A leucine in a loop, with a proline and several aspartates nearby, marks the binding site on this response regulator from Methanoregula. The sequence studied may be just one domain of the protein.

Target: MAKVLIIEDSSFQRKILSEILTESGFEVILTENGREGIERTEQLKPDLIITDLLMPDVNGFQVLEALRAKKLNVPVIIVTSDIQKTTALRCRDLGAHAVLNKPVNKDQVLSAVRDAIRVQ

Starting nanobody: QVQLVESGGGLVQAGGSLRLSCAASGIILSRYIVAWYRQDPGKQRALVARIYSGGSTEYDDSVKGRFTISRDNAKNTVHLQMNSLKPEDTAVYYCNAVVLSEGRSYWGQGTQVTVSS

Here is the predicted structure of the unmutated complex.
Amino acid sequence: MAKVLIIEDSSFQRKILSEILTESGFEVILTENGREGIERTEQLKPDLIITDLLMPDVNGFQVLEALRAKKLNVPVIIVTSDIQKTTALRCRDLGAHAVLNKPVNKDQVLSAVRDAIRVQ
Amino acid sequence: QVQLVESGGGLVQAGGSLRLSCAASGIILSRYIVAWYRQDPGKQRALVARIYSGGSTEYDDSVKGRFTISRDNAKNTVHLQMNSLKPEDTAVYYCNAVVLSEGRSYWGQGTQVTVSS
Repeated sequence: MAKVLIIEDSSFQRKILSEILTESGFEVILTENGREGIERTEQLKPDLIITDLLMPDVNGFQVLEALRAKKLNVPVIIVTSDIQKTTALRCRDLGAHAVLNKPVNKDQVLSAVRDAIRVQ
Repeated sequence: QVQLVESGGGLVQAGGSLRLSCAASGIILSRYIVAWYRQDPGKQRALVARIYSGGSTEYDDSVKGRFTISRDNAKNTVHLQMNSLKPEDTAVYYCNAVVLSEGRSYWGQGTQVTVSS
């Protein structure tokens, strides 16, 4: 069973993503901030990370940077409310597998997740 | 120099209301995503409510229907209207402002909310 780690400071968004993924047979690890997300990635070695960008202290860019610095080879999907082209380019330059704009639906999430895990 | 200053905290009985304010200088808050976080002793800051620059909002499940985040752009402030307060709402509340085009965010110094039973 593939393990997906979610980094999201909104409990509502964590619940939505968790329900989508668990209903589709994924094991879900929930974290509330970037620091916790990085620590849990090291401990639990998830198959995939889904993270927001807009978080205080350790944001989604810093998560991507930390994973690269630690040589943690886990695919990352960004889910964010920022639609700017420069943001998507920066995420891809930092190694993100995909960038999805909020609001997301079940099909968008599952398509990106299955693609990220399959390409591994 | 950028400064966020929270106000409106205090002691209130359960069932009561408080209105928190976050006033900014040095930035124009309407260009920022603004959020209220709470911190319990020994715990991480947790999101309570967020208002995006476009006006959409996001709430923690425990406060939906009781709290309302809003902007007053003319006064460069963001508010948190806290109704039907419960003892578990007791915490220090922090205002946070962020925009992705800058790599930094800004925090206020916090305001104490204490709800007595």

Every structure here was modeled, and every effect on binding is a prediction drawn from those models. Residues are numbered sequentially along each chain, without an antibody numbering scheme. All changes were made in the nanobody, and each round was compared with the working design, the best one up to that point.

At the start, the nanobody's framework supplied much of the interface. Its Tyr37 hydrogen-bonded to target Asp9, Gln44 to target Asn33, Asp60 to target Ser11 and Trp107 to target Asp57. From CDR2, Arg50 formed a salt bridge with target Asp9, and Glu58 hydrogen-bonded to target Ser10 while lying close to the like-charged target Glu8. Binder Ile33, Tyr52 and Leu100, one from each CDR, gathered around target Leu54.

## Round 1

Tyr52→Ala + Leu100→Phe was predicted to be severely damaging. Tyr52 in CDR2 had packed against target Leu54 and Ser81, and Leu100 in CDR3 against target Leu53, Leu54, Phe61 and Asp82. The variant could not be placed reliably on the target. Removing one ring may have left a gap and adding another may have crowded the site, but the two effects could not be separated.

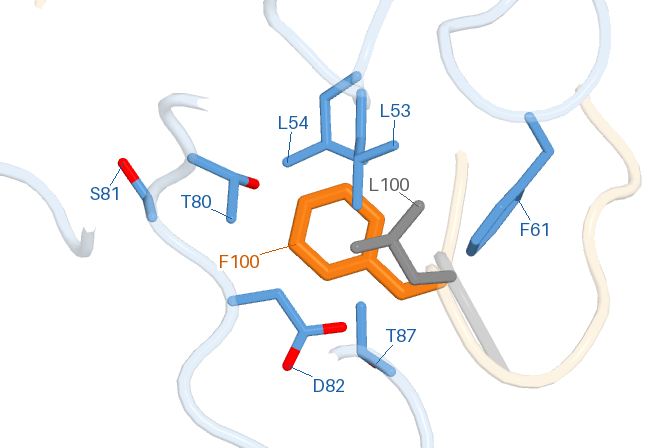
Leu100→Phe near target Leu53, Leu54, Phe61 and Asp82, with the variant laid onto the earlier pose (old side chain gray, new one orange, target residues blue). Only one of the repeated predictions is pictured each time, with dashes for its possible hydrogen bonds; a bond that most other predictions lack is treated as absent in the text.

## Round 2

With Ile33→Leu + Tyr52→Val, predicted affinity was lower. Ile33 in CDR1 and Tyr52 had both rested on target Leu54, and no dependable binding mode emerged without them. Both replacements were hydrophobic, which suggests that this patch needed a particular shape as well. The starting sequence remained the working design.

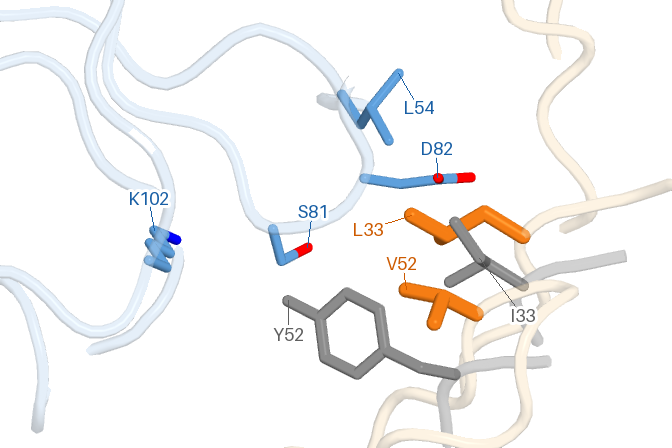
Tyr52→Val and Ile33→Leu beside target Leu54, Ser81, Asp82 and Lys102.

## Round 3

Ser56→Arg + Glu102→Thr was predicted to be advantageous, and became the working design. Neither original residue had held a steady contact. Arg56 in CDR2 now hydrogen-bonded to target Ser81, while Thr102 in CDR3 grazed target Asn59, Phe61 and Arg90. The backbone of binder Gly103 also gained a hydrogen bond to target Asn59. Arginine's reach and a better-seated CDR3 could each have contributed.

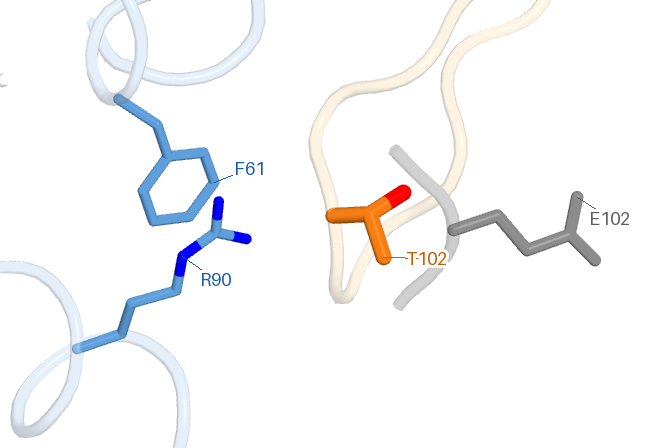
Glu102→Thr with target Phe61 and Arg90.

## Round 4

Predicted affinity was far lower for Ser101→Ile + Gly103→Glu, both in CDR3. Ser101 had only brushed target Phe61 and Arg90, whereas Gly103 made the backbone bond to target Asn59. The variant had no trustworthy pose. Glycine permits backbone angles that other residues resist, so replacing it may have distorted the loop, though the bulkier isoleucine could also have interfered.

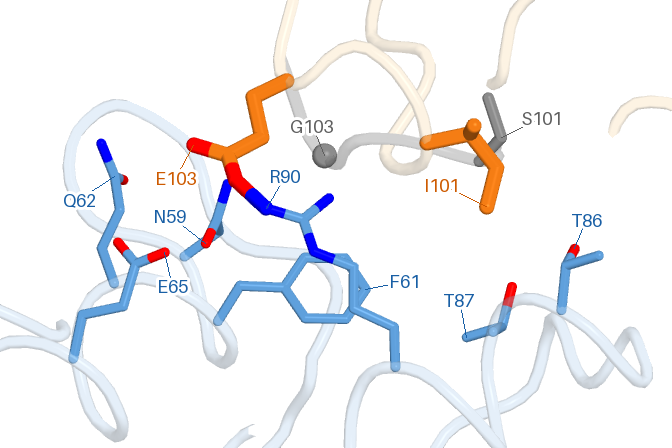
Gly103→Glu and Ser101→Ile near target Asn59, Phe61, Thr87 and Arg90.

## Round 5

The pair Thr102→Leu + Ser105→Asn was predicted to be strongly damaging. Thr102 had made only light contacts, but Ser105, later in CDR3, had packed on target Pro56 and hydrogen-bonded to the backbone of target Asp57. With both side chains enlarged, the modeled complex became uncertain. This round alone could not show which change mattered.

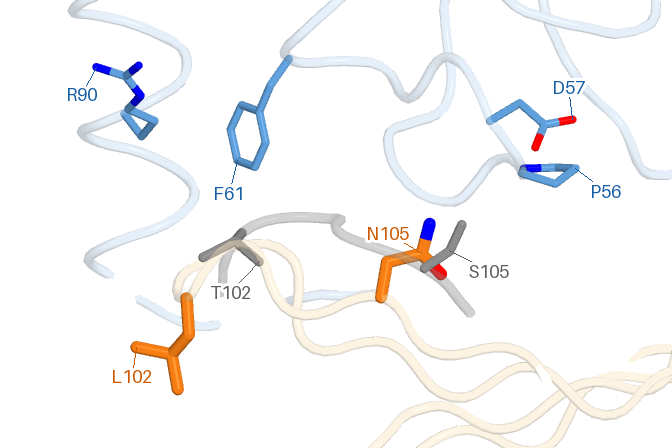
Ser105→Asn and Thr102→Leu with target Pro56, Asp57, Phe61 and Arg90.

## Round 6

Thr102→Lys alone gave a much lower predicted affinity. The threonine's faint contacts with target Asn59, Phe61 and Arg90 disappeared, and lysine found no steady partner. Such small losses hardly explain so large a drop. A long, positive side chain may have been unwelcome near target Arg90, or threonine may have helped shape the loop.

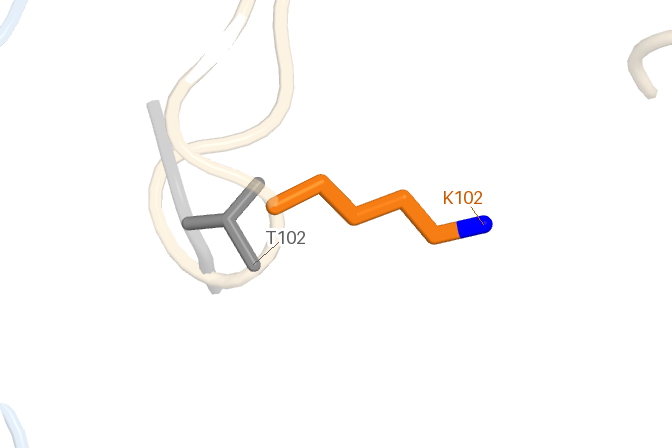
Thr102→Lys, with the old binder laid onto the new pose and no target residue close enough to be drawn.

## Round 7

Ser105→Ile was predicted to be highly damaging, and left no convincing pose. Serine had fitted against target Pro56 while bonding to the backbone of target Asp57. Isoleucine has no hydroxyl for that bond, and its branched side chain probably needed more room than the position offered.

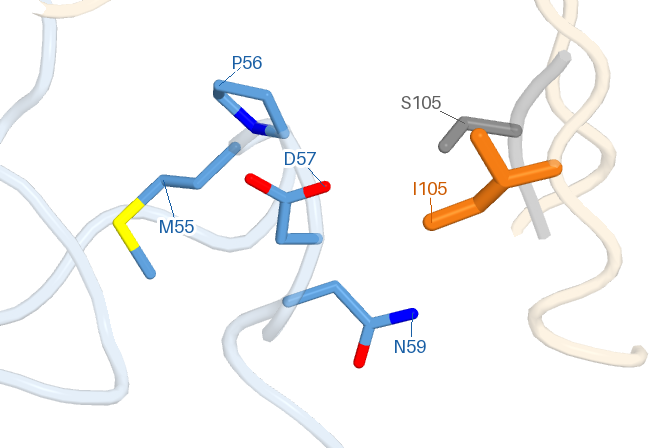
Ser105→Ile beside target Met55, Pro56, Asp57 and Asn59.

## Round 8

Tried alone, Ser105→Asn also left predicted affinity far lower. Asparagine only skimmed target Pro56 and Asp57, losing serine's packing and its bond to the target backbone. Elsewhere, binder Glu58 lost its hydrogen bond to target Ser10. Since both a polar and a nonpolar replacement failed, the position appeared to need serine's small size and hydroxyl geometry. This change could by itself have accounted for round 5.

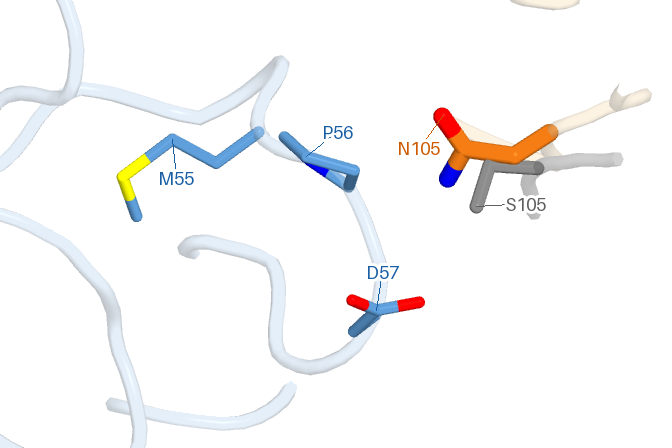
Ser105→Asn beside target Met55, Pro56 and Asp57.

## Round 9

Ile33→Val was predicted to be tolerated, with about the same affinity, and was not carried forward. One carbon shorter, valine traded packing on target Leu54 for glancing contact with target Leu54 and Asp82. The bond from binder Glu58 to target Ser10 vanished again, here at no evident cost, so it was unlikely to be the main cause of the drop in round 8.

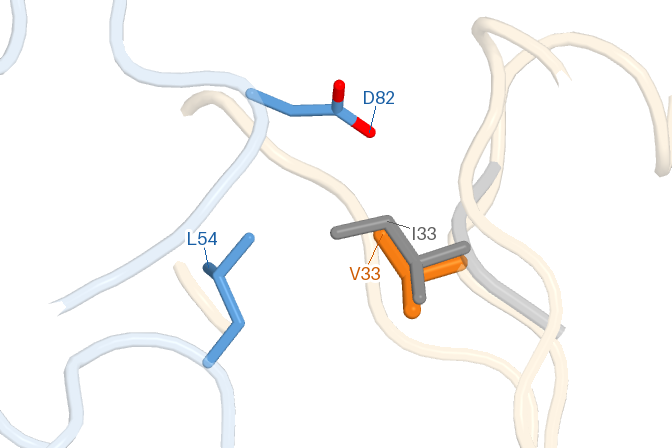
Ile33→Val with target Leu54 and Asp82.

## Round 10

For Arg56→Asn + Thr102→Leu, predicted affinity was sharply lower, and the pose was unresolved. Asparagine was probably too short to keep arginine's bond to target Ser81. Leucine put more bulk where threonine had lightly met target Asn59, Phe61 and Arg90. Both residues gained in round 3 were replaced together, so their shares of the loss stayed unknown.

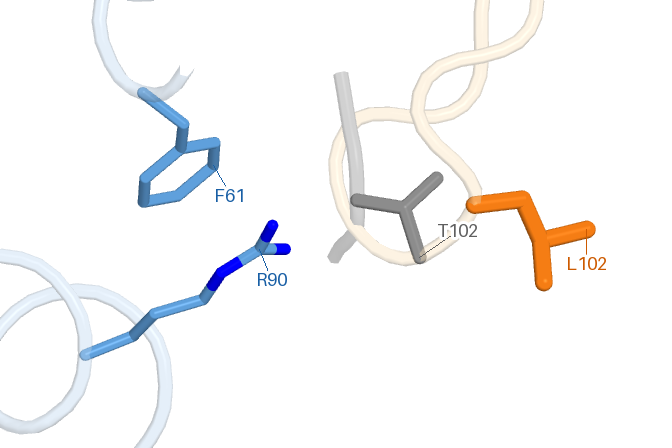
Thr102→Leu near target Phe61 and Arg90.

## Round 11

Tyr52→Thr + Gly103→Ser was predicted to be very damaging. In the working design, Tyr52 packed on target Ser81 and the Gly103 backbone bonded to target Asn59. No reliable arrangement was found for the variant. Threonine could hardly cover the area of an aromatic ring, and even serine may have restricted the CDR3 backbone.

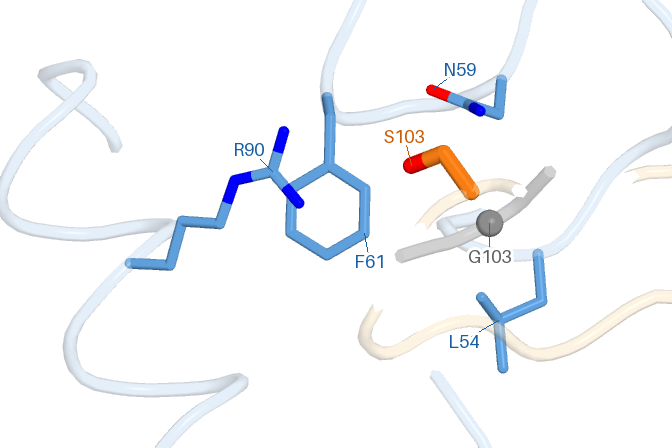
Gly103→Ser near target Leu54, Asn59, Phe61 and Arg90, with the variant laid onto the earlier pose.

## Round 12

Gly103→Ala + Arg104→Leu brought a far lower predicted affinity. Both CDR3 residues had met target Asn59, Gly103 through its backbone bond and Arg104 only marginally. The variant did not settle into a credible complex. A single added methyl group may have been too much at position 103, although losing the arginine could also have altered the loop.

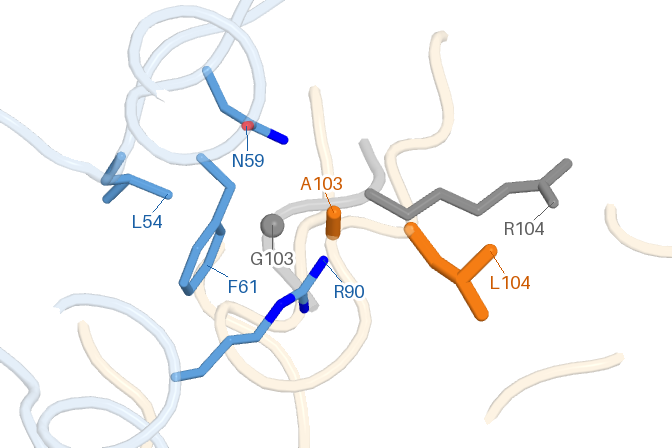
Gly103→Ala and Arg104→Leu with target Leu54, Asn59, Phe61 and Arg90.

## Round 13

Together, Gly103→Ser + Ser105→Glu were predicted to be severely damaging. They replaced the residues that tied CDR3 to target Asn59 and the backbone of target Asp57, and the variant's placement was uncertain. Glutamate, like the other replacements for Ser105, was probably too large, and it may also have been repelled by target Asp57.

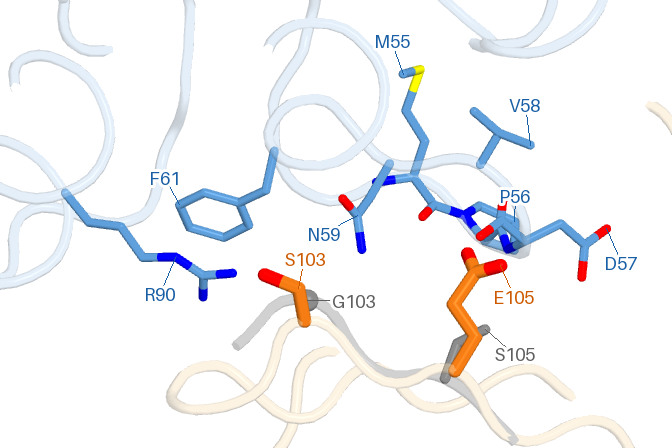
Gly103→Ser and Ser105→Glu along target Met55 to Asn59, with the variant laid onto the earlier pose.

## Round 14

Predicted affinity was again much lower with Tyr52→Gln + Gly103→Phe. The tyrosine ring on target Ser81 gave way to a flexible amide, and the glycine bonded to target Asn59 to a bulky ring. No well-defined pose resulted. Every variant lacking Tyr52 or Gly103 had fared poorly, but always with a second change present, so the importance of each remained an inference.

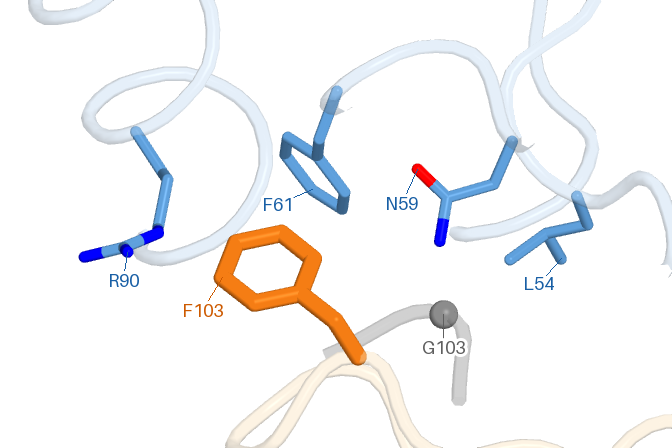
Gly103→Phe near target Leu54, Asn59, Phe61 and Arg90.

## Round 15

Ser53→Thr + Leu100→Val was predicted to be advantageous, and the pair entered the working design. Ser53 in CDR2 had lacked a steady contact, whereas Thr53 hydrogen-bonded to target Asp82 through both backbone and side chain. Leu100 by this stage only grazed target Leu54, Asp82, Gln84 and Thr87, while the shorter Val100 packed on Leu54 and Asp82. Binder Glu58 lost its bond to target Ser10. The compact, beta-branched residues may have seated both loops more closely around target Asp82, though neither was tested alone.

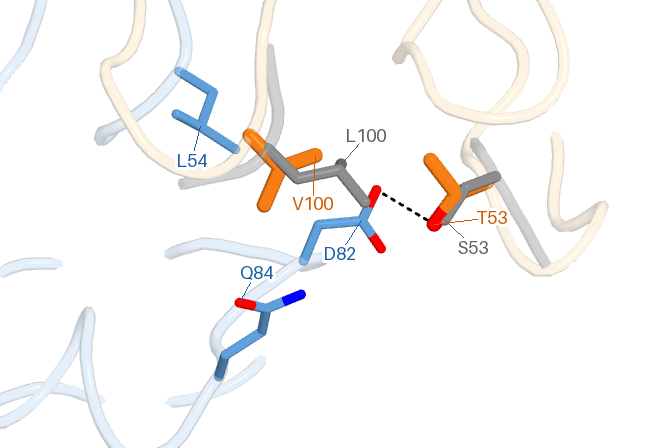
Leu100→Val and Ser53→Thr with target Leu54, Asp82 and Gln84.

## Round 16

Val99→Asp in CDR3 gave a higher predicted affinity and was kept. Valine and aspartate alike made only slight contact with target Leu54, so direct contacts did not explain the gain. Binder Glu58 recovered its bond to target Ser10, but that bond had not tracked earlier outcomes. An indirect effect on the loop's shape was one possibility.

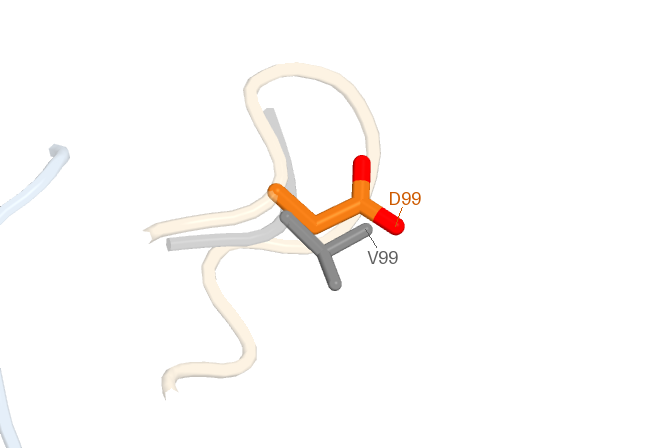
Val99→Asp, with no target residue close enough to be drawn.

## What the predictions favor

The best design was that of round 16, carrying Ser53→Thr + Ser56→Arg + Val99→Asp + Leu100→Val + Glu102→Thr. Its predicted affinity was far higher than that of the starting nanobody, and its interface was modeled with confidence.

Final nanobody: QVQLVESGGGLVQAGGSLRLSCAASGIILSRYIVAWYRQDPGKQRALVARIYTGGRTEYDDSVKGRFTISRDNAKNTVHLQMNSLKPEDTAVYYCNAVDVSTGRSYWGQGTQVTVSS

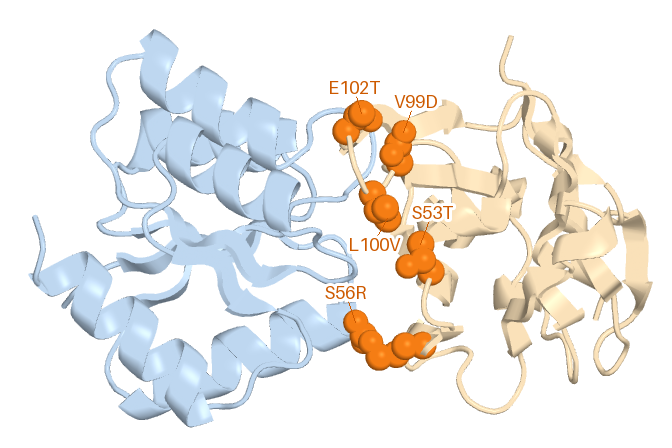
The final complex, with the target pale blue, the binder pale orange and the side chains that differ from the start as orange spheres.

The predictions favor compact hydrophobic side chains around target Leu54, supplied by binder Ile33, Val98 and Val100, with valine tolerated at position 33. At target Ser81 and Asp82, they favor an aromatic ring and hydrogen-bond donors, as in binder Tyr52, Thr53 and Arg56. Along target Pro56 to Asn59, they favor small CDR3 residues: Ser105 bonding to the target backbone, and probably Gly103 bonding through its own. Aspartate was preferred to valine at binder position 99.

Binder Tyr37 and Arg50 on target Asp9, and Trp107 on target Pro56 and Asp57, were present in both the first and final interfaces, as were the bonds from binder Gln44 and Asp60. None was changed, so their individual worth went untested.

The clearest things to avoid, by these predictions, are larger side chains at binder position 105 and lysine at position 102. On the weaker evidence of paired changes, the models also disfavor removing the ring at position 52 or adding any side chain at position 103.